# Mutating a minibinder against a curlin associated repeat-containing protein

The target is a curlin associated repeat-containing protein from Halomonadaceae.

Target sequence: MSPKTQMIASTLLFIMASVVAQADTHLAYIEQVGDNHNARMIQEGNGLKASLYQEGDSSRAQFQQLGDHHTILGLDDGPALQSGYANWMLIDQTGERNQAFVSQQGLENAMSLTQHGNDNLTAVGQFGNFNTVDIQQYGNSNTANLQQTGHANQTNIIQMGESRLQLSQEGGLHIPEIVQHASNVIVQQWSAY

Starting binder: SIFEIDFDDPDEGNLKLQYEDTEEGRKQVEKIIKKIKKDYDVDYEIISKDGSLYVFMTYEKKK

Co-folded model of the target and the binder:
Amino acid sequence: MSPKTQMIASTLLFIMASVVAQADTHLAYIEQVGDNHNARMIQEGNGLKASLYQEGDSSRAQFQQLGDHHTILGLDDGPALQSGYANWMLIDQTGERNQAFVSQQGLENAMSLTQHGNDNLTAVGQFGNFNTVDIQQYGNSNTANLQQTGHANQTNIIQMGESRLQLSQEGGLHIPEIVQHASNVIVQQWSAY
Amino acid sequence: SIFEIDFDDPDEGNLKLQYEDTEEGRKQVEKIIKKIKKDYDVDYEIISKDGSLYVFMTYEKKK
């Protein structure tokens, strides 16, 4: 099997191929509205789905999918969304069946997601300005569901297998690091003022 | 099982944790609270309900 590097600003092309009785769906879609957006997608493998919609100005995204059956979409099952100004997004999926559902709305929000292994799931919404998150999922069957609302929320998350996290931050709040292995946790953090 | 959380919020806030109510979970929750109390004045309540531990916390940076 030969690895392939694919650098495409694709819009509407679906290529479906089946050599056996099964067909894998493949999607690479980028739509850019406004100015100075940058988007890069690298897909190597089978059954890979990535869809991105950038609007406003100066947002940047890089998606890398290596292996089979990875998904990058938005929180509403539409395209991954960057709306506003200078939002930054990096998503790296390696292994099999990793899924990311992401949305950034506002100014200068930053997201870095690493999914290395199998059956990892992340959903991230950043709503506001200067929110930052770094999520690293290693091993299998990790789930992270994060929402940052407001300004300057910051979190770093490391999951090392069989872990589940639901996290919300409302305000301008810091959690420098969460580390999990085989645990199921809900965290809510907020500022009344 | 592992759940570790670093905490260095510069001001004040509210935190709610929900964790499994097991012997190890209780030890981890106590460990987390002790760690936060080093640098923060903390008002907290722990409730056990339906197999889960709930920690409700208000914190404020010491000094």

All structures and binding effects here are inferred by computation, and none has been measured.

1. Benchmarked against the starting design, our first incumbent, the candidate with arginine in place of binder Leu15 ranks far lower for predicted binding. Leu15 sits on the binder's second strand and rests against target Gln189. The mutant cannot be placed reliably on the target, so there are no new contacts to read. Perhaps a long, charged side chain is hard to accommodate where a compact, nonpolar one fits.

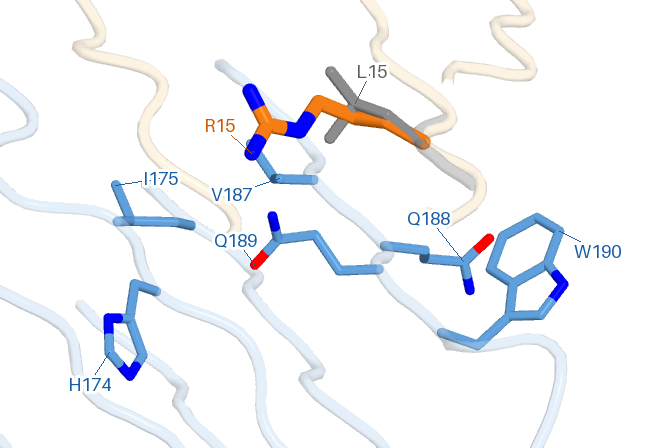
Arginine in place of binder Leu15, with the old side chain gray, the new one orange, and target residues including Val187, Gln188 and Gln189 blue. In every panel, a dashed line is a polar contact in that particular model; the description keeps to bonds found in a majority of the models.

2. The candidate with glutamate in place of Asp8 and arginine in place of Gly13 is predicted to underperform the incumbent. In the binder's loop, Glu8 lies against target Pro176 just as aspartate does. Gly13, on the second strand, only grazes target Trp190, whereas arginine reaches target Leu173 and hydrogen bonds to the backbone of Gly172. Binder Ser1 also picks up target Ser183. These added contacts don't explain the loss, and neither mutation is kept.

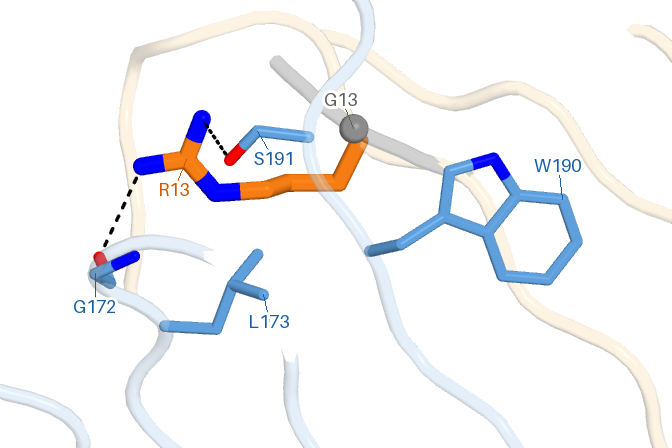
Arginine in place of binder Gly13, with target Gly172, Leu173, Trp190 and Ser191.

3. With aspartate in place of Gly13 and phenylalanine in place of Leu15, predicted binding falls. Asp13 meets target Leu173, and position 15 trades target Gln189 for Val187. Meanwhile binder Leu17 loses its own contact with Val187, and binder Asn14 loses its side-chain hydrogen bond to the backbone of target Trp190. The larger ring may be unsettling its neighbours on the second strand, though the aspartate could contribute too. The starting design stays.

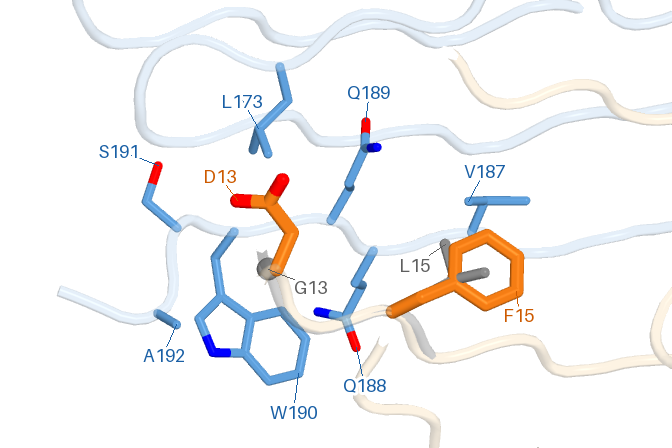
Phenylalanine in place of binder Leu15 and aspartate in place of Gly13, near target Leu173, Val187, Gln189 and Trp190.

4. Modelled binding with tryptophan in place of Glu4 and phenylalanine in place of Gln18 is severely impaired. In the incumbent, Glu4 on the first strand pairs backbone to backbone with target Val179, and Gln18 on the second does so with target Ile186 while also leaning on it. The candidate yields no trustworthy complex. Bulky aromatics might interfere with this strand pairing, but either mutation could be responsible.

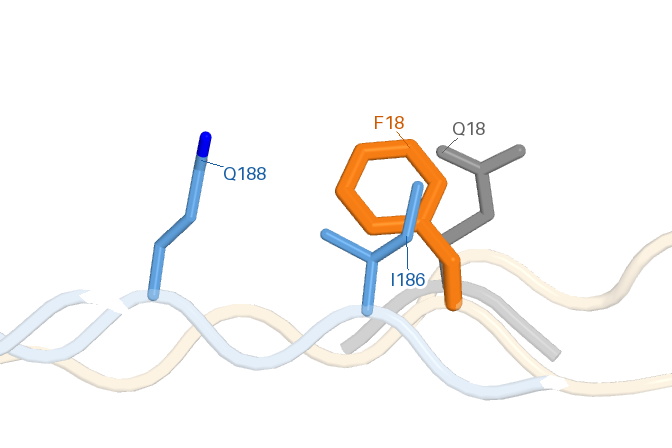
Phenylalanine in place of binder Gln18, beside target Ile186 and Gln188.

5. Compared with the incumbent, the candidate with leucine in place of Lys16 and isoleucine in place of Leu17 ranks about equally for predicted binding. Leu16 keeps the backbone hydrogen bond to target Gln188 and the packing against Gln188 and Trp190, suggesting that these contacts don't need lysine's charge. Ile17, which branches closer to the backbone, gives up leucine's contact with target Val187 and merely brushes Val185 and Ile186. The pair is not adopted.

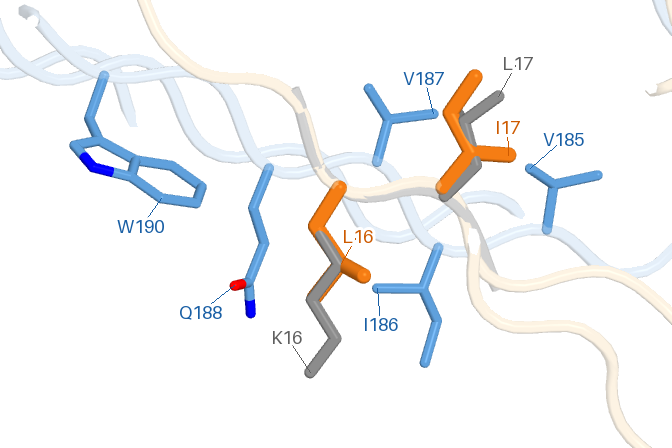
Leucine in place of binder Lys16 and isoleucine in place of Leu17, with target Val185 through Gln188 and Trp190.

6. Glutamate in place of Asp9, together with arginine in place of Glu20, is predicted to underperform the incumbent by a wide margin. Asp9 hydrogen bonds from the binder's loop to target Gln189, while Glu20 on the second strand hardly reaches target Asn184. No dependable binding arrangement emerges for the mutant. An extra methylene could spoil the loop's hydrogen bond, or the charge reversal could disturb the binder itself.

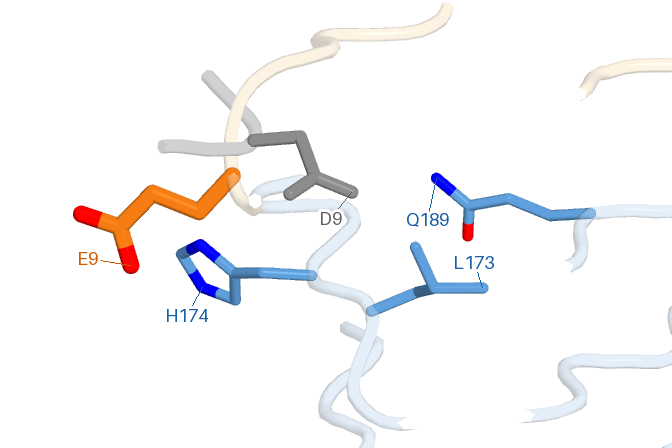
Glutamate in place of binder Asp9, with target Leu173, His174 and Gln189.

7. With glutamine in place of Phe3 and tyrosine in place of Leu17, computed binding falls sharply. Both original residues cover nonpolar parts of the target: Phe3 lies against Ile178 and Val185, and Leu17 against Val187. Where the mutant would sit is unclear. A reasonable inference is that this greasy patch is poorly served by a polar amide, by a larger ring bearing a hydroxyl, or by both.

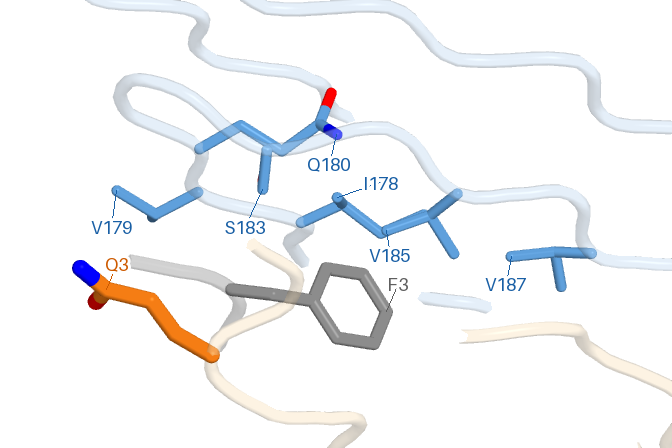
Glutamine in place of binder Phe3, laid onto the incumbent's pose near target Ile178, Val185 and Val187.

8. Predicted binding with leucine in place of Asp6 and tyrosine in place of Leu15 is greatly impaired. Asp6, on the first strand, touches target Pro176 and Glu177 and pairs with the latter's backbone, bringing like charges close. Leucine would remove that repulsion, yet the candidate finds no convincing fit. Replacing Leu15, next to target Gln189, is a feature shared with candidates 1 and 3, so it is a suspect, although not isolated here.

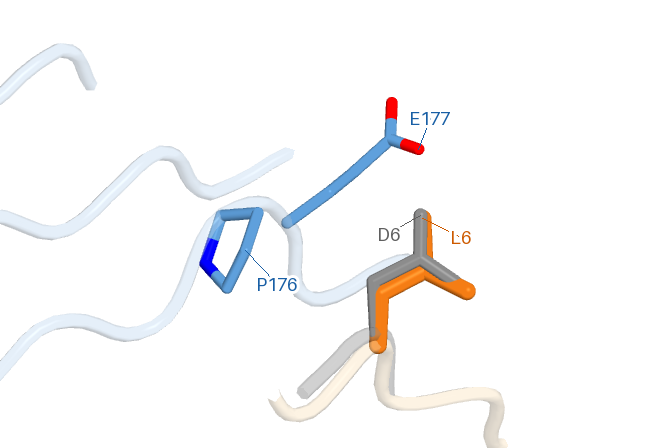
Leucine in place of binder Asp6, beside target Pro176 and Glu177.

9. Benchmarked against the incumbent, still the starting design, the candidate with serine in place of Glu4 ranks higher for predicted binding. Both residues make the same backbone hydrogen bond to target Val179, so the contacts don't account for the gain. A small, neutral side chain may suit the spot, or shedding a negative charge may help on a strand that runs past target Glu177. Ser4 is carried forward.

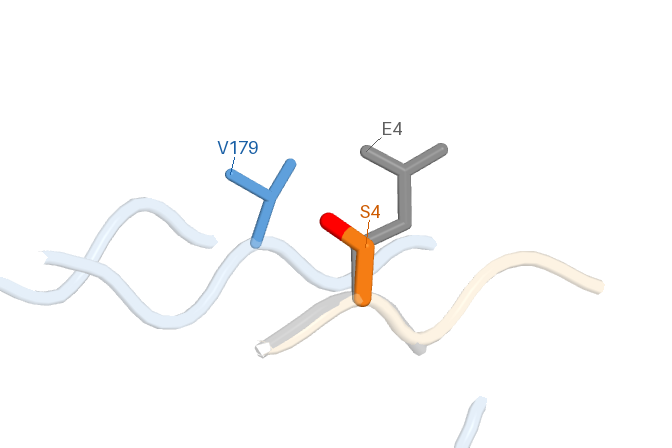
Serine in place of binder Glu4, opposite target Val179.

10. The candidate with serine in place of Asp6 and histidine in place of Asn14 is predicted to underperform the new incumbent. Ser6 keeps the backbone pairing with target Glu177, adds a hydrogen bond to that backbone and removes the charge repulsion. His14 stays paired with target Trp190 and gains contact with Ala192, but lacks asparagine's side-chain bond to the Trp190 backbone. Position 6 also stops packing against Glu177, and binder Pro10 leaves target His174, losses that may outweigh the gains.

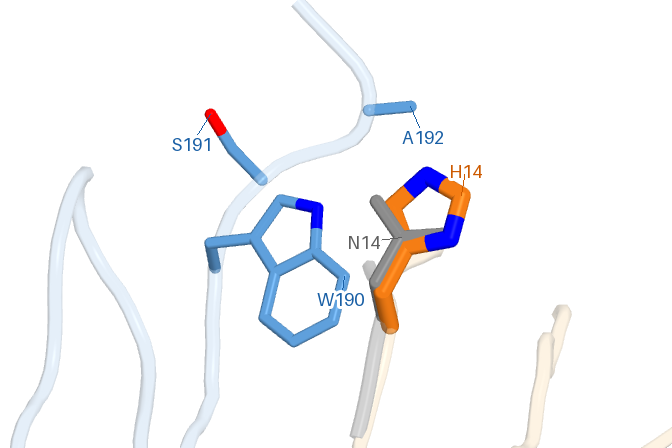
Histidine in place of binder Asn14, with target Trp190, Ser191 and Ala192.

11. With leucine in place of Gln18, predicted binding falls. Either residue pairs with the backbone of target Ile186 and rests against it, so the contacts offer no explanation. Leucine looks like a natural partner for isoleucine, but if this position is partly exposed to water, a polar tip could be more suitable. Gln18 stays.

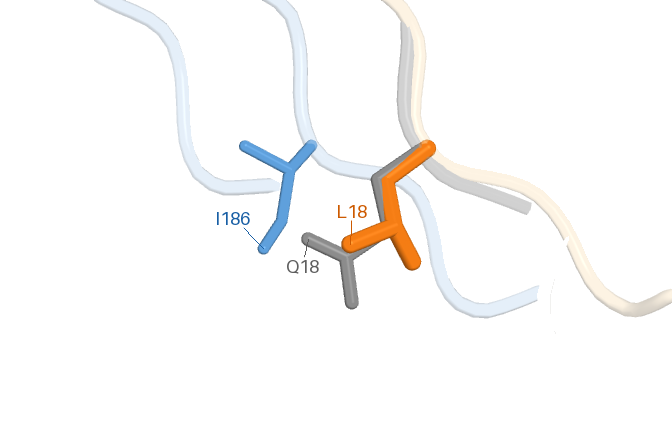
Leucine in place of binder Gln18, opposite target Ile186.

12. Modelled binding with histidine in place of Asn14, this time alone, is essentially preserved. Again the side-chain hydrogen bond to the backbone of target Trp190 disappears, the pairing and packing with Trp190 remain, and target Ala192 comes into contact. The trade appears even, which points to Ser6, alone or combined with His14, as the liability in candidate 10's particular sequence. The incumbent is unchanged.

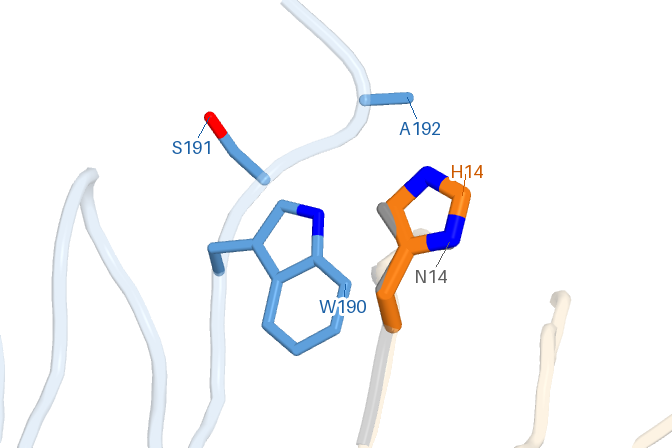
Histidine in place of binder Asn14, next to target Trp190, Ser191 and Ala192.

13. Set against the incumbent, the candidate with proline in place of Phe3 and asparagine in place of both Leu15 and Tyr59 ranks far lower for predicted binding. It has no reliable docked structure. The mutations remove the ring covering target Ile178 and Val185, the leucine against target Gln189, and the fourth-strand tyrosine that hydrogen bonds to Gln189. Proline also lacks a backbone NH and tends to disrupt strands. Any of these could contribute.

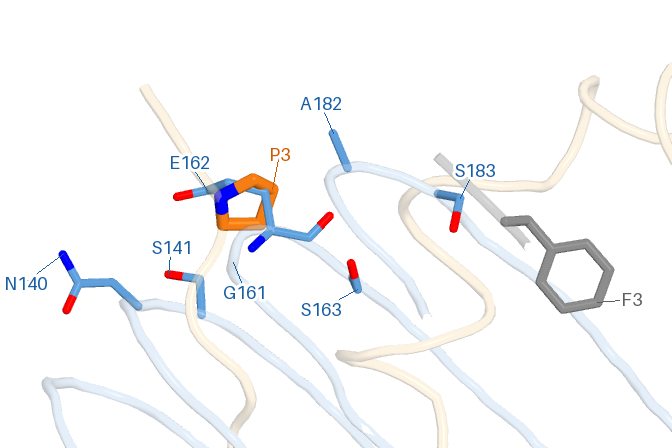
Proline in place of binder Phe3, laid onto the incumbent's pose, with target residues including Glu162, Ala182 and Ser183.

14. The set of tyrosine in place of Ile2, histidine in place of Asn14 and leucine in place of Tyr19 is predicted to outperform the incumbent. On the first strand, Tyr2 keeps its backbone's bonds to target His181 and Ser183 but shifts its packing from His181 to Val179. His14 again gives up asparagine's side-chain bond and lies along target Trp190, Ser191 and Ala192. Leu19 only skims target Asn184 and Val185, whereas Tyr19 sits against Val185. Since His14 alone is neutral, a ring covering the nonpolar Val179 is an appealing explanation, but Leu19 or the combination could matter as much. All three are carried forward.

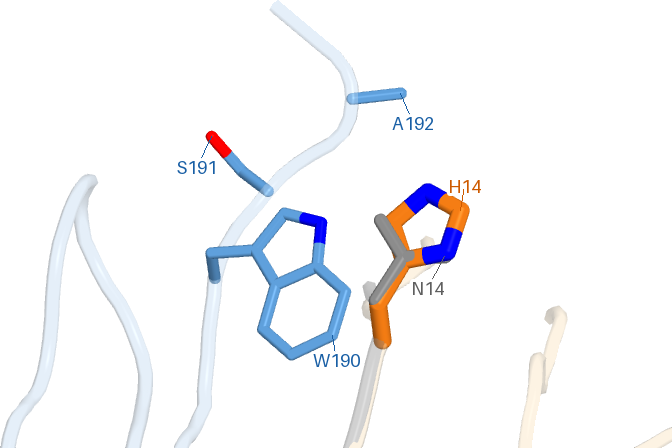
Histidine in place of binder Asn14, alongside target Trp190, Ser191 and Ala192.

15. With leucine in place of both Ile5 and Lys16, predicted binding rises. Leu5, on the first strand, retains target Ile175 and Ile178 and also reaches Val187. Leu16 reproduces lysine's contacts with target Gln188 and Trp190. Fuller coverage of the hydrophobic patch by Leu5 is a plausible cause, but Leu16 is not ruled out, because Ile17 could have masked a benefit in candidate 5. Both leucines join the incumbent.

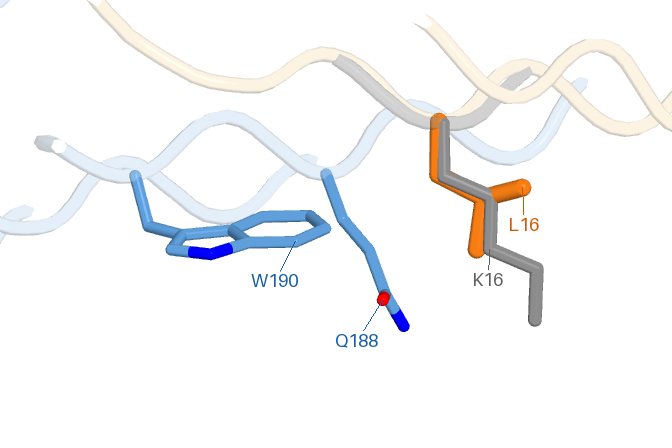
Leucine in place of binder Lys16, with target Gln188 and Trp190.

16. Computed binding with alanine in place of Asp8 and histidine in place of Leu16 is impaired. Ala8 still touches target Pro176. His16 keeps the backbone bond to target Gln188 and the contact with Trp190, but no longer packs against Gln188. The flexible aliphatic portions of leucine and lysine may fill that space better than a rigid ring, although losing the loop's acid could also cost something. Neither mutation is kept.

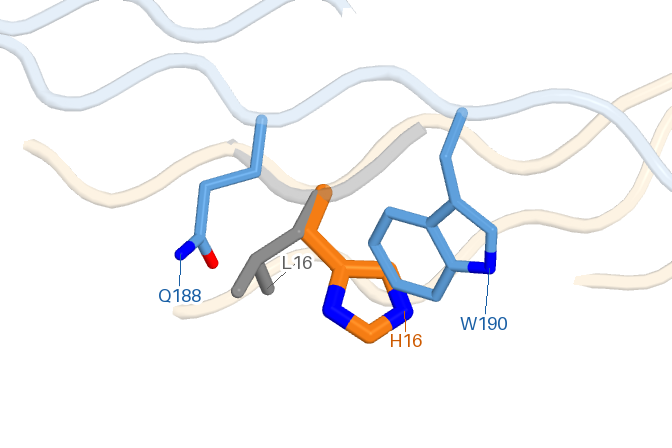
Histidine in place of binder Leu16, with target Gln188 and Trp190.

17. Benchmarked against the incumbent, the candidate with serine in place of Asp6 and glutamate in place of Asp8 ranks higher for predicted binding. Ser6 keeps only the backbone pairing with target Glu177. Glu8 moves from target Pro176 to Ile175, packing against it and forming a new backbone hydrogen bond. Binder Phe7 takes over Pro176, while Leu5 lets go of Ile175. Binder Asp9 exchanges target Leu173 and the His174 backbone for packing and a hydrogen bond with the His174 side chain. The gain may come from this rearrangement, which extends the backbone pairing into the loop. Each mutation appears earlier in a losing pair, so context seems to matter. Both are kept.

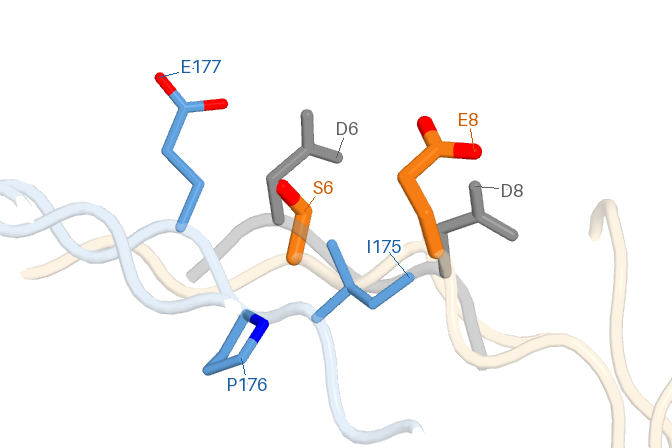
Serine in place of binder Asp6 and glutamate in place of Asp8, with target Ile175, Pro176 and Glu177.

Candidate 17 is the best design overall, with a confidently modelled interface and far better predicted binding than the start. It carries Tyr2, Ser4, Leu5, Ser6, Glu8, His14, Leu16 and Leu19.

Final binder: SYFSLSFEDPDEGHLLLQLEDTEEGRKQVEKIIKKIKKDYDVDYEIISKDGSLYVFMTYEKKK

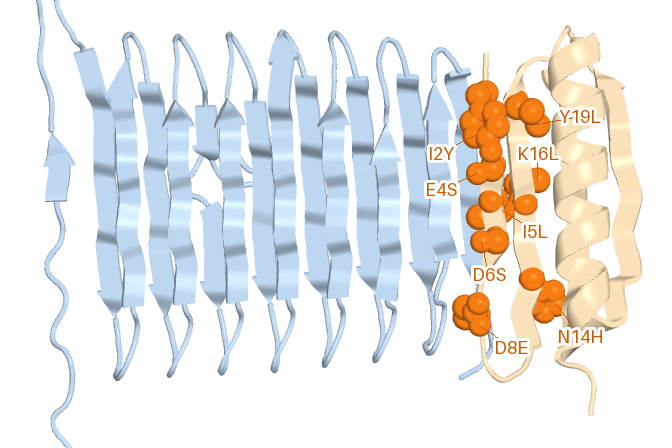
The whole final complex, with the target pale blue, the binder pale orange and the side chains that differ from the start as orange spheres.

For this target, the predictions favor a binder that pairs its backbone with two stretches near the C terminus. Binder positions 2, 4, 6 and 8 bond to target His181, Val179, Glu177 and Ile175, while positions 14, 16 and 18 bond to Trp190, Gln188 and Ile186.

They also favor nonpolar packing along those strands: binder Phe3, Leu5 and Leu17 over target Ile178, Val185 and Val187, aromatic rings at binder positions 2 and 7 against target Val179 and Pro176, and an aliphatic chain at 16 against target Gln188 and Trp190. Elsewhere on the binder, serine is preferred to glutamate at 4 and glutamine to leucine at 18, while 14 accepts asparagine or histidine. Ser6 is favored only in the design that also has Glu8. Binder Asp9, Asp11 and Tyr59 supply hydrogen bonds to target His174, Tyr193 and Gln189, respectively.

The predictions argue against arginine at binder position 15, and every candidate that replaces Leu15 fares worse, even though it is not a main contact in the final model. On weaker evidence, drawn from combined mutations, they also discourage glutamine or proline at 3, large aromatics at 4, 17 and 18, a longer acid at 9, charged residues at 13, histidine at 16 and a charge reversal at 20.